# Minibinder variants against a Microbacteriaceae nuclear transport factor 2 family protein

The target is a nuclear transport factor 2 family protein from Microbacteriaceae.

Target sequence: MSNETDAAEIWANQQDMYVGFETSNRARTDQYIHADCTIWDSGNWSMVIGLDGLNAIRAARPADDDQPKVLSLTAHDPVTDVWGDIAVLRHYATVVFEGDTPDELLRNTGVWQREPEGWRLIHNQEQRSWE

Starting binder: LEEEAERSLGFLVPLSSEDRERALDILADSLVDAHNESRDPDERARIRHRIELIAAFAAKYGAESTLRRAAQVRQ

Structure prediction before any mutation:
Amino acid sequence: MSNETDAAEIWANQQDMYVGFETSNRARTDQYIHADCTIWDSGNWSMVIGLDGLNAIRAARPADDDQPKVLSLTAHDPVTDVWGDIAVLRHYATVVFEGDTPDELLRNTGVWQREPEGWRLIHNQEQRSWE
Amino acid sequence: LEEEAERSLGFLVPLSSEDRERALDILADSLVDAHNESRDPDERARIRHRIELIAAFAAKYGAESTLRRAAQVRQ
């Protein structure tokens, strides 16, 4: 399996996760997330530990809060480093919101691990800029 | 600090020391850049804490290159 083929799979997985997010399809997003994945979220001091931690945050979030709705989440400009069964994908994501909220640019660094079913995210760090 | 670093970065422990250091270097570089570009004090503090977690992990596992990169964080 070439590094080029592995990088293409990881990039496709990342983009599909964002489609899952855009369409509120958590099963689509979560299929690529390792059960023990750790997440350093851009807006939260506490780290997210595993899918259980992620689901706990999702369950606590008000369904109709006053936060702007995300219209799109577009991944671009990937740089992927693959070595064996581990890889690091760095990319940018542009977030477009409903209304007058300006677009946001996110910097994302994710560590991916090869599993029998495919590549899965095992660690993610995300930074929002510029507010 | 060490305990929190192990919980968040422990996925690196099974890797060879070279592969672990390679991954840590990329993680550190990305956060240092983000920190040094951010103008939001709360965001800078959050990112700095995460850089400290990486540095503690790197010190424990002997990733000297990562320690040098983490030190490039600015006030």

All structures and mutation effects described here are computed, not measured.

## Glycine in place of Ser30

Glycine in place of Ser30, in binder helix 2, is predicted to be harmless. The hydrogen bond to target Thr109 goes with the hydroxyl, so that bond appears dispensable. With nothing gained, the starting binder remains the best design so far.

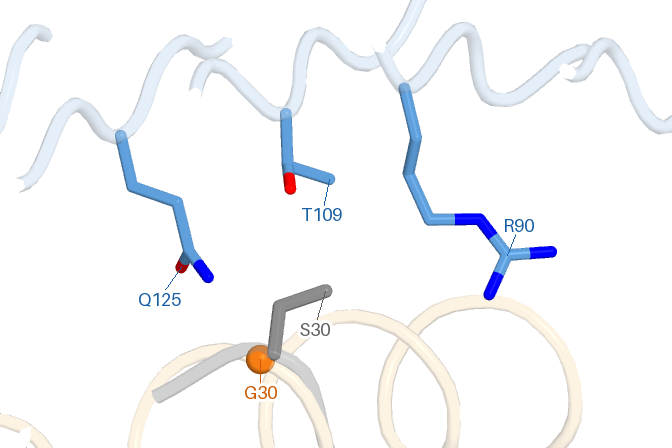
Glycine (orange) in place of Ser30 (gray), with target Arg90, Thr109 and Gln125 in blue. Each close-up shows one of several predicted models, with close polar atoms joined by dashes; only those that persist from model to model count as bonds in the text.

## Threonine in place of Phe11, valine in place of Asp42

This pair is predicted to be very harmful. Phe11, in helix 1, lies against target Val111, Ile122 and His123, while Asp42, in helix 3, only grazes target Trp45. The variant cannot be placed reliably. Losing the aromatic ring is a plausible cause, though neither mutation is isolated.

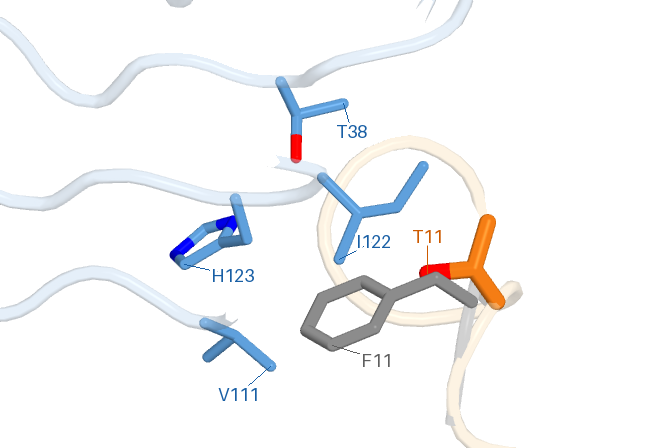
Threonine in place of Phe11, overlaid on the earlier pose beside target Val111, Ile122 and His123.

## Glutamate in place of Leu27, histidine in place of Glu43

The predicted effect is strongly negative, and no dependable complex emerges. Leu27, in helix 2, nestles among target Thr109, Val111, His123 and Gln125, whereas Glu43, in helix 3, hardly reaches the target. Burying a charge at position 27 may be the larger cost.

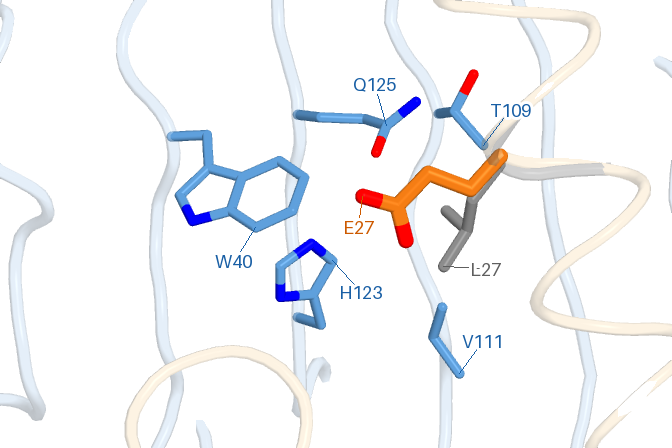
Glutamate in place of Leu27, overlaid on the earlier pose among target Thr109, Val111, His123 and Gln125.

## Valine in place of Asp19, tryptophan in place of Arg22

Together these helix 2 mutations are predicted to be very harmful. Both original residues rest on target Trp83. A second bulky ring might crowd it, but the variant's placement is too uncertain to tell.

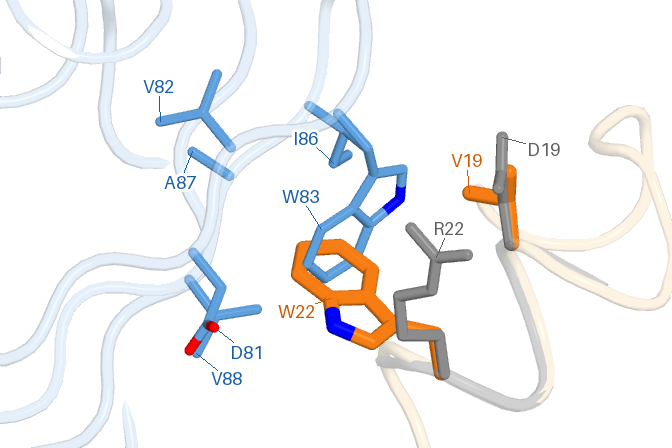
Valine in place of Asp19 and tryptophan in place of Arg22, overlaid on the earlier pose near target Asp81, Trp83 and Ile86.

## Tryptophan in place of Ala34, asparagine in place of Ile47

The predicted effect is neutral. Both original side chains touch target Gln127. The tryptophan spreads from helix 2 across target Arg107 to Thr109 and Gln125 to Gln127, and the asparagine hydrogen-bonds to Gln127 from helix 3. Losses elsewhere, at target Trp83, Trp130 and Gly43, may offset this, and the pair is not kept.

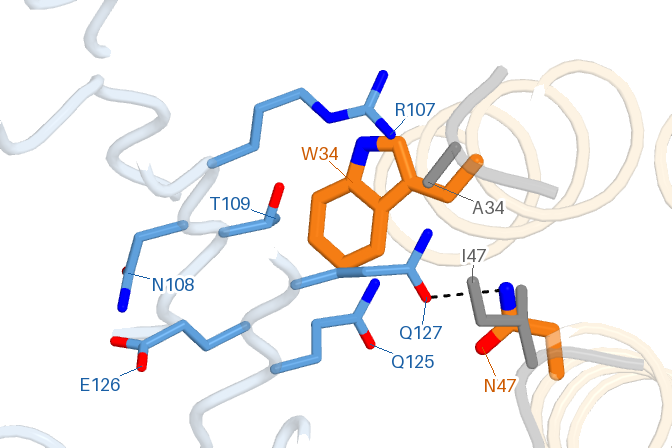
Tryptophan in place of Ala34 and asparagine in place of Ile47, with target Arg107, Thr109, Gln125 and Gln127.

## Serine in place of Leu9, tyrosine in place of Leu27

These mutations have a large negative predicted effect. Leu9, in helix 1, normally covers part of target Trp40, and binder Leu27 sits against the target's strands. No trustworthy pose remains to show whether lost packing or added bulk matters more.

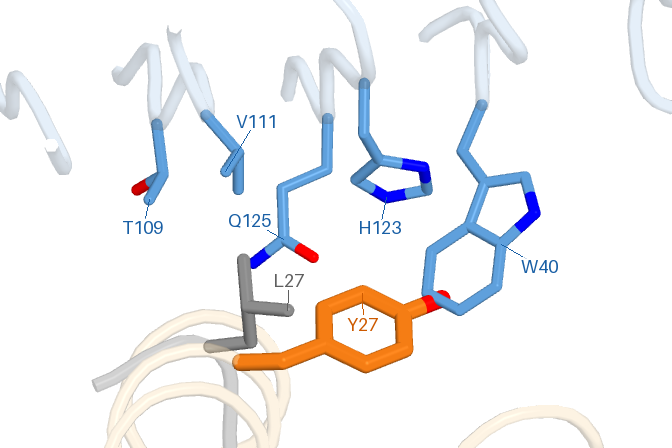
Tyrosine in place of Leu27, overlaid on the earlier pose near target Trp40, His123 and Gln125.

## Asparagine in place of Leu27

On its own, this mutation is predicted to be very harmful, leaving the binder without a reliable placement. Asparagine is close to leucine in size, which suggests that the patch around target Val111 and His123 poorly accommodates a small polar amide.

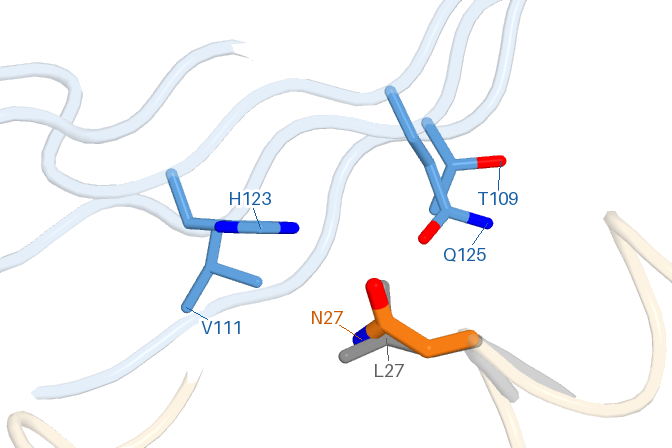
Asparagine in place of Leu27, overlaid on the earlier pose among target Thr109, Val111, His123 and Gln125.

## Tryptophan in place of Phe11, valine in place of Leu27

This combination is predicted to be harmless, but no better, and is set aside. The tryptophan keeps target Val111 and Ile122 and trades His123 for Ile86 and Val88. The valine loses leucine's packing but retains the backbone hydrogen bond to target Gln125. One larger hydrophobic residue may compensate for a smaller one.

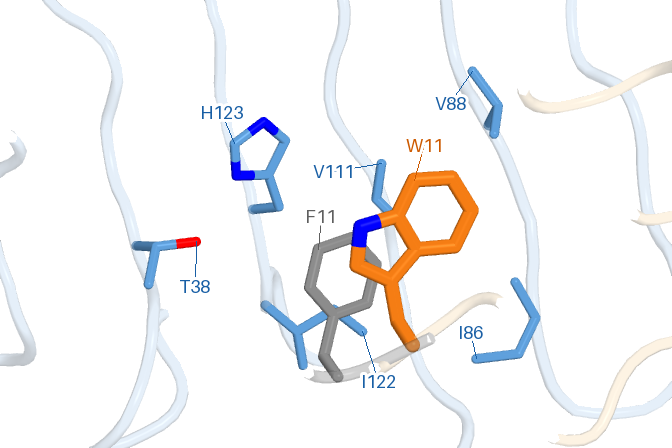
Tryptophan in place of Phe11, with target Ile86, Val88, Val111 and Ile122.

## Methionine in place of Ile26, tyrosine in place of Ser38

Little change is predicted, and neither mutation is kept. In helix 2, methionine preserves isoleucine's contacts with target Asp81, Trp83 and Val88 but misses Arg90. Where the loop serine only skims target Trp130, tyrosine hydrogen-bonds to the backbone of target Arg128 and Ser129, without evident net benefit.

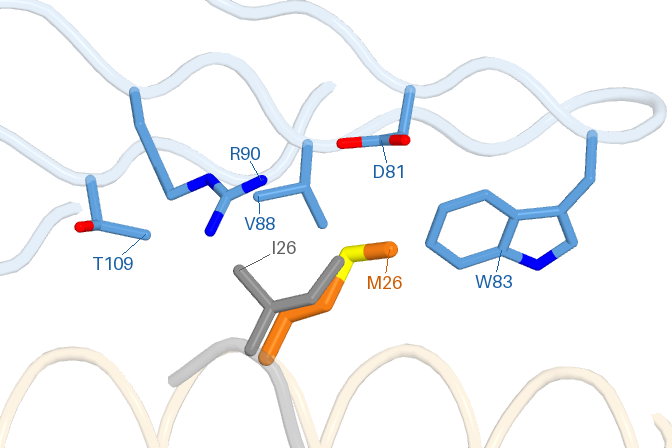
Methionine in place of Ile26, with target Asp81, Trp83, Val88 and Arg90.

## Leucine in place of Ala23, lysine in place of Glu43

The predicted effect is negative. Leucine, in helix 2, adds target Val88 to alanine's contact with Trp83, and lysine gains a salt bridge to target Glu131. However, binder Ile26 loses target Asp81 and binder Leu27 loses target Val111, so the new contacts may come at the expense of the existing fit.

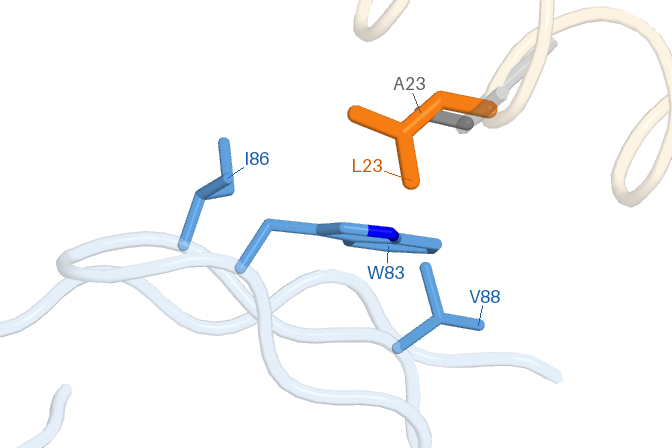
Leucine in place of Ala23, with target Trp83, Ile86 and Val88.

## Tyrosine in place of Leu27, leucine in place of Arg46

The two mutations are predicted to be harmful. Tyrosine reaches target Trp40 and hydrogen-bonds to His123, but gives up Val111 and the backbone bond to Gln125. In helix 3, leucine still lies along target Gly43 to Trp45, without arginine's hydrogen bond to the Ser42 backbone. Their separate effects are unresolved.

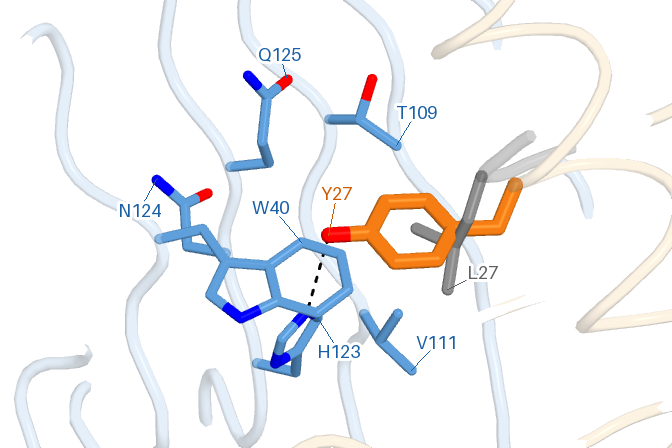
Tyrosine in place of Leu27, with target Trp40, Val111, His123 and Gln125.

## Aspartate in place of Glu43, methionine in place of Arg46

The two mutations are predicted to be helpful. Where glutamate makes only marginal contact, aspartate forms a salt bridge with target Arg128 and touches Trp130. Methionine exchanges arginine's hydrogen bond for packing along target Ser42 to Trp45, a loop that may suit a flexible nonpolar chain. Either could be responsible, and both enter the best design so far.

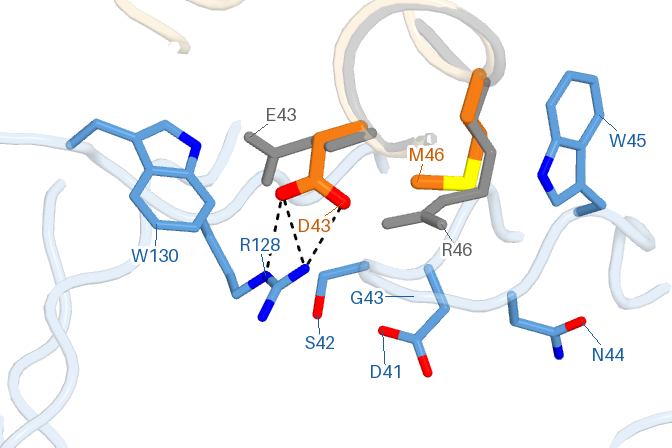
Aspartate in place of Glu43 and methionine in place of Arg46, with target Ser42 to Trp45, Arg128 and Trp130.

## Valine in place of Ser8, phenylalanine in place of Ala23

Here the predicted effect is strongly negative. Valine, in helix 1, still touches target Trp40 and Met47 but lacks serine's backbone hydrogen bonds to Thr38 and His123. Phenylalanine extends beyond target Trp83 to Val88 and Val111. Binder Glu4, Leu9 and Ile26 all lose contacts, suggesting that added bulk displaces the helices.

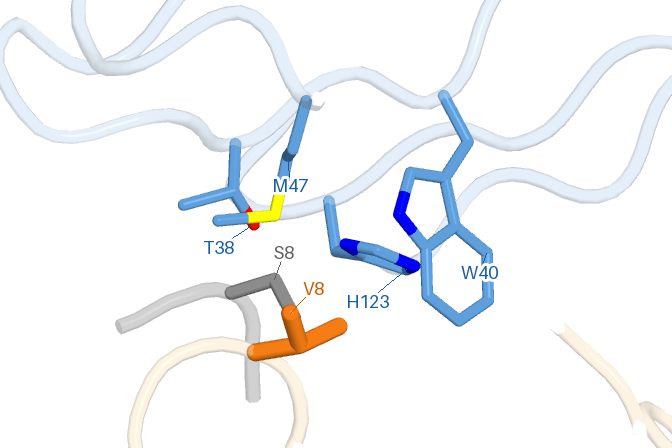
Valine in place of Ser8, with target Thr38, Trp40, Met47 and His123.

## Methionine in place of Glu37, isoleucine in place of Arg50

This pair is predicted to be very harmful. Methionine, in helix 2, reduces a salt bridge with target Arg107 to simple contact. Isoleucine, in helix 3, stays on target Trp40 but cannot make arginine's hydrogen bonds to the backbone of Asp41 and Asn44. At least one of these polar anchors probably matters.

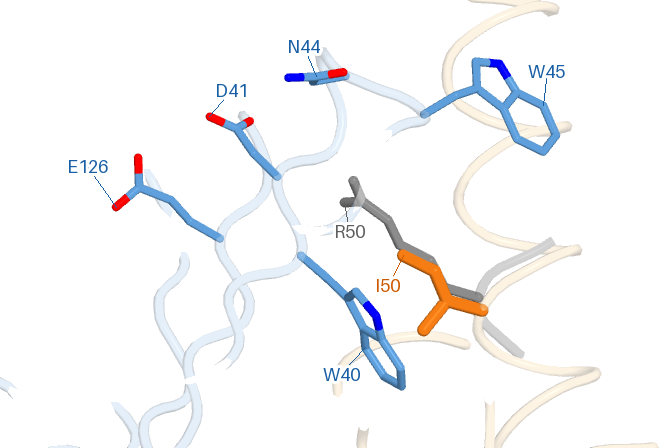
Isoleucine in place of Arg50, with target Trp40, Asp41 and Asn44.

## Aspartate in place of Ala23, threonine in place of Ser30

A large negative effect is predicted, with no well-defined complex. Aspartate would put a charge where alanine meets target Trp83, and threonine would add a branch where serine bonds to target Thr109. Either might disturb the seating of helix 2.

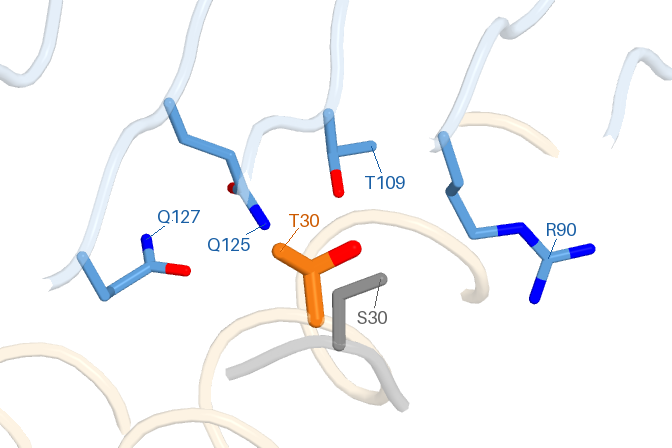
Threonine in place of Ser30, overlaid on the earlier pose near target Arg90, Thr109 and Gln125.

## Tyrosine in place of Ile26

The mutation is predicted to be harmless but brings no gain, so isoleucine stays. Tyrosine adds a hydrogen bond to target Asp81 and keeps Val88 and Arg90, while leaving Trp83. Binder Arg22 gains a salt bridge to target Asp81, but lost packing elsewhere may cancel these polar gains.

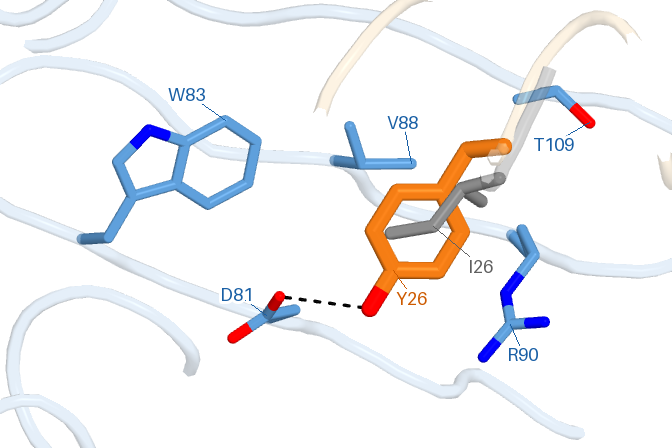
Tyrosine in place of Ile26, with target Asp81, Trp83, Val88 and Arg90.

## Glutamate in place of Asp40

The predicted effect of this binder loop mutation is negligible, and it is not kept. Contact with target Trp130 survives while the salt bridge to Arg128 disappears, implying that this bridge contributes little.

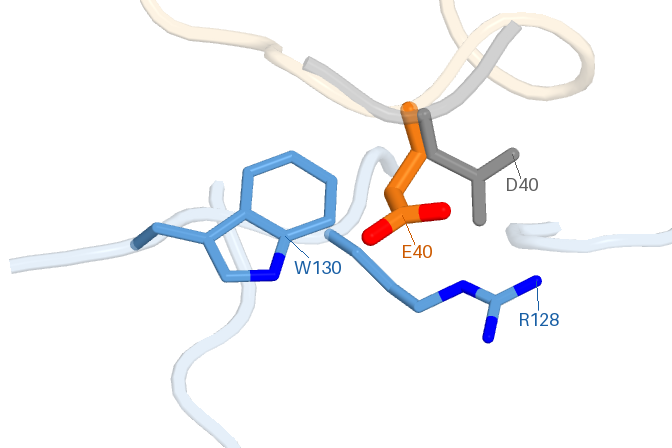
Glutamate in place of Asp40, with target Arg128 and Trp130.

## Alanine in place of Ser8

This mutation is predicted to be helpful and joins the best design so far. Alanine keeps the backbone hydrogen bond to target Thr38 and the packing against Trp40 and Met47, though the bond to His123 goes. No added contact explains the gain. Alanine may stabilize the helix or be easier to bury.

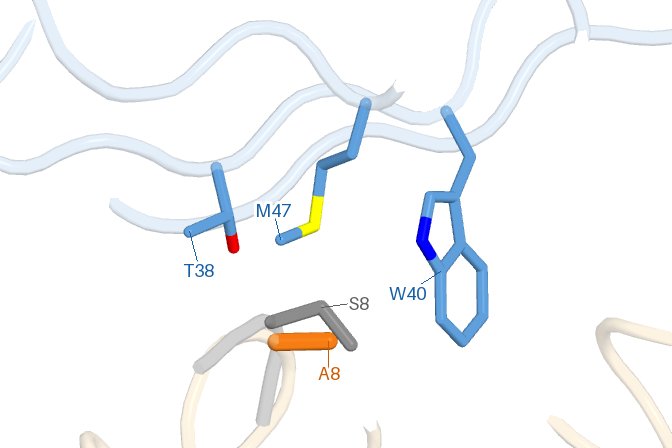
Alanine in place of Ser8, with target Thr38, Trp40 and Met47.

## Valine in place of Ala23, serine in place of Gln75

The predicted effect is positive, and both mutations are kept. Valine extends alanine's contact with target Trp83 to Ile86, Val88 and Val111, although binder Asp19 leaves Trp83. The binder's terminal position 75 has no lasting target contact before or after. Compact hydrophobic packing at position 23 is therefore the likelier explanation, but it is not tested alone.

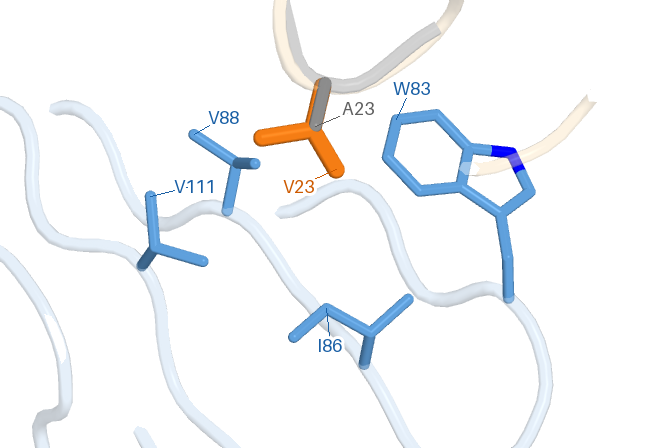
Valine in place of Ala23, with target Trp83, Ile86, Val88 and Val111.

## The resulting design

The best design overall carries Ala8, Val23, Asp43, Met46 and Ser75. Its interface is confidently modelled and predicted to be far better than the starting one.

Final sequence: LEEEAERALGFLVPLSSEDRERVLDILADSLVDAHNESRDPDDRAMIRHRIELIAAFAAKYGAESTLRRAAQVRS

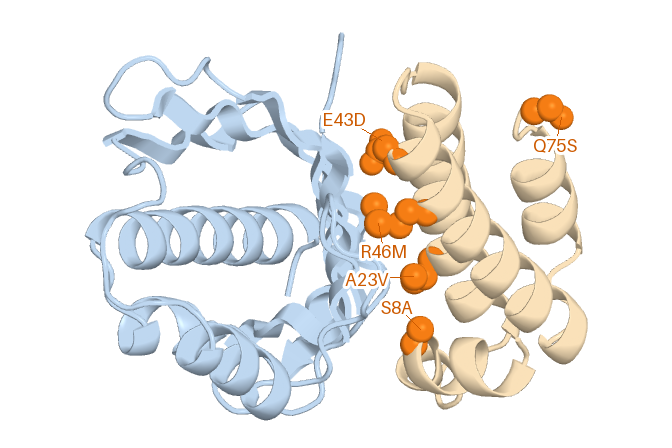
The final complex, with the target pale blue, the binder pale orange and side chains that differ from the start as orange spheres.

## What this target wants from a binder

The predictions favor hydrophobic side chains of the appropriate size against the target's strands: an aromatic at binder position 11, compact valine at 23 and leucine at 27. Valine at 27 is tolerated alongside tryptophan at 11. Beside target Trp40 and Met47, they favor alanine at binder position 8.

Around this core, they favor retaining binder Arg50, which bonds to the target's loop backbone, and Glu37, which pairs with target Arg107. Binder Met46 and Asp43 are favored as a pair, although only Met46 keeps steady contacts in the final model. Binder positions 26, 34, 38, 40 and 47 accept the replacements tried without benefit, as position 30 accepts glycine.

The clearest thing to avoid is asparagine at binder position 27. Paired mutations also argue, less directly, against glutamate or tyrosine there, large or charged residues at 23, valine at 8, threonine at 11, and valine at 19 combined with tryptophan at 22. The predictions tend to reward new contacts when the surrounding fit stays largely intact.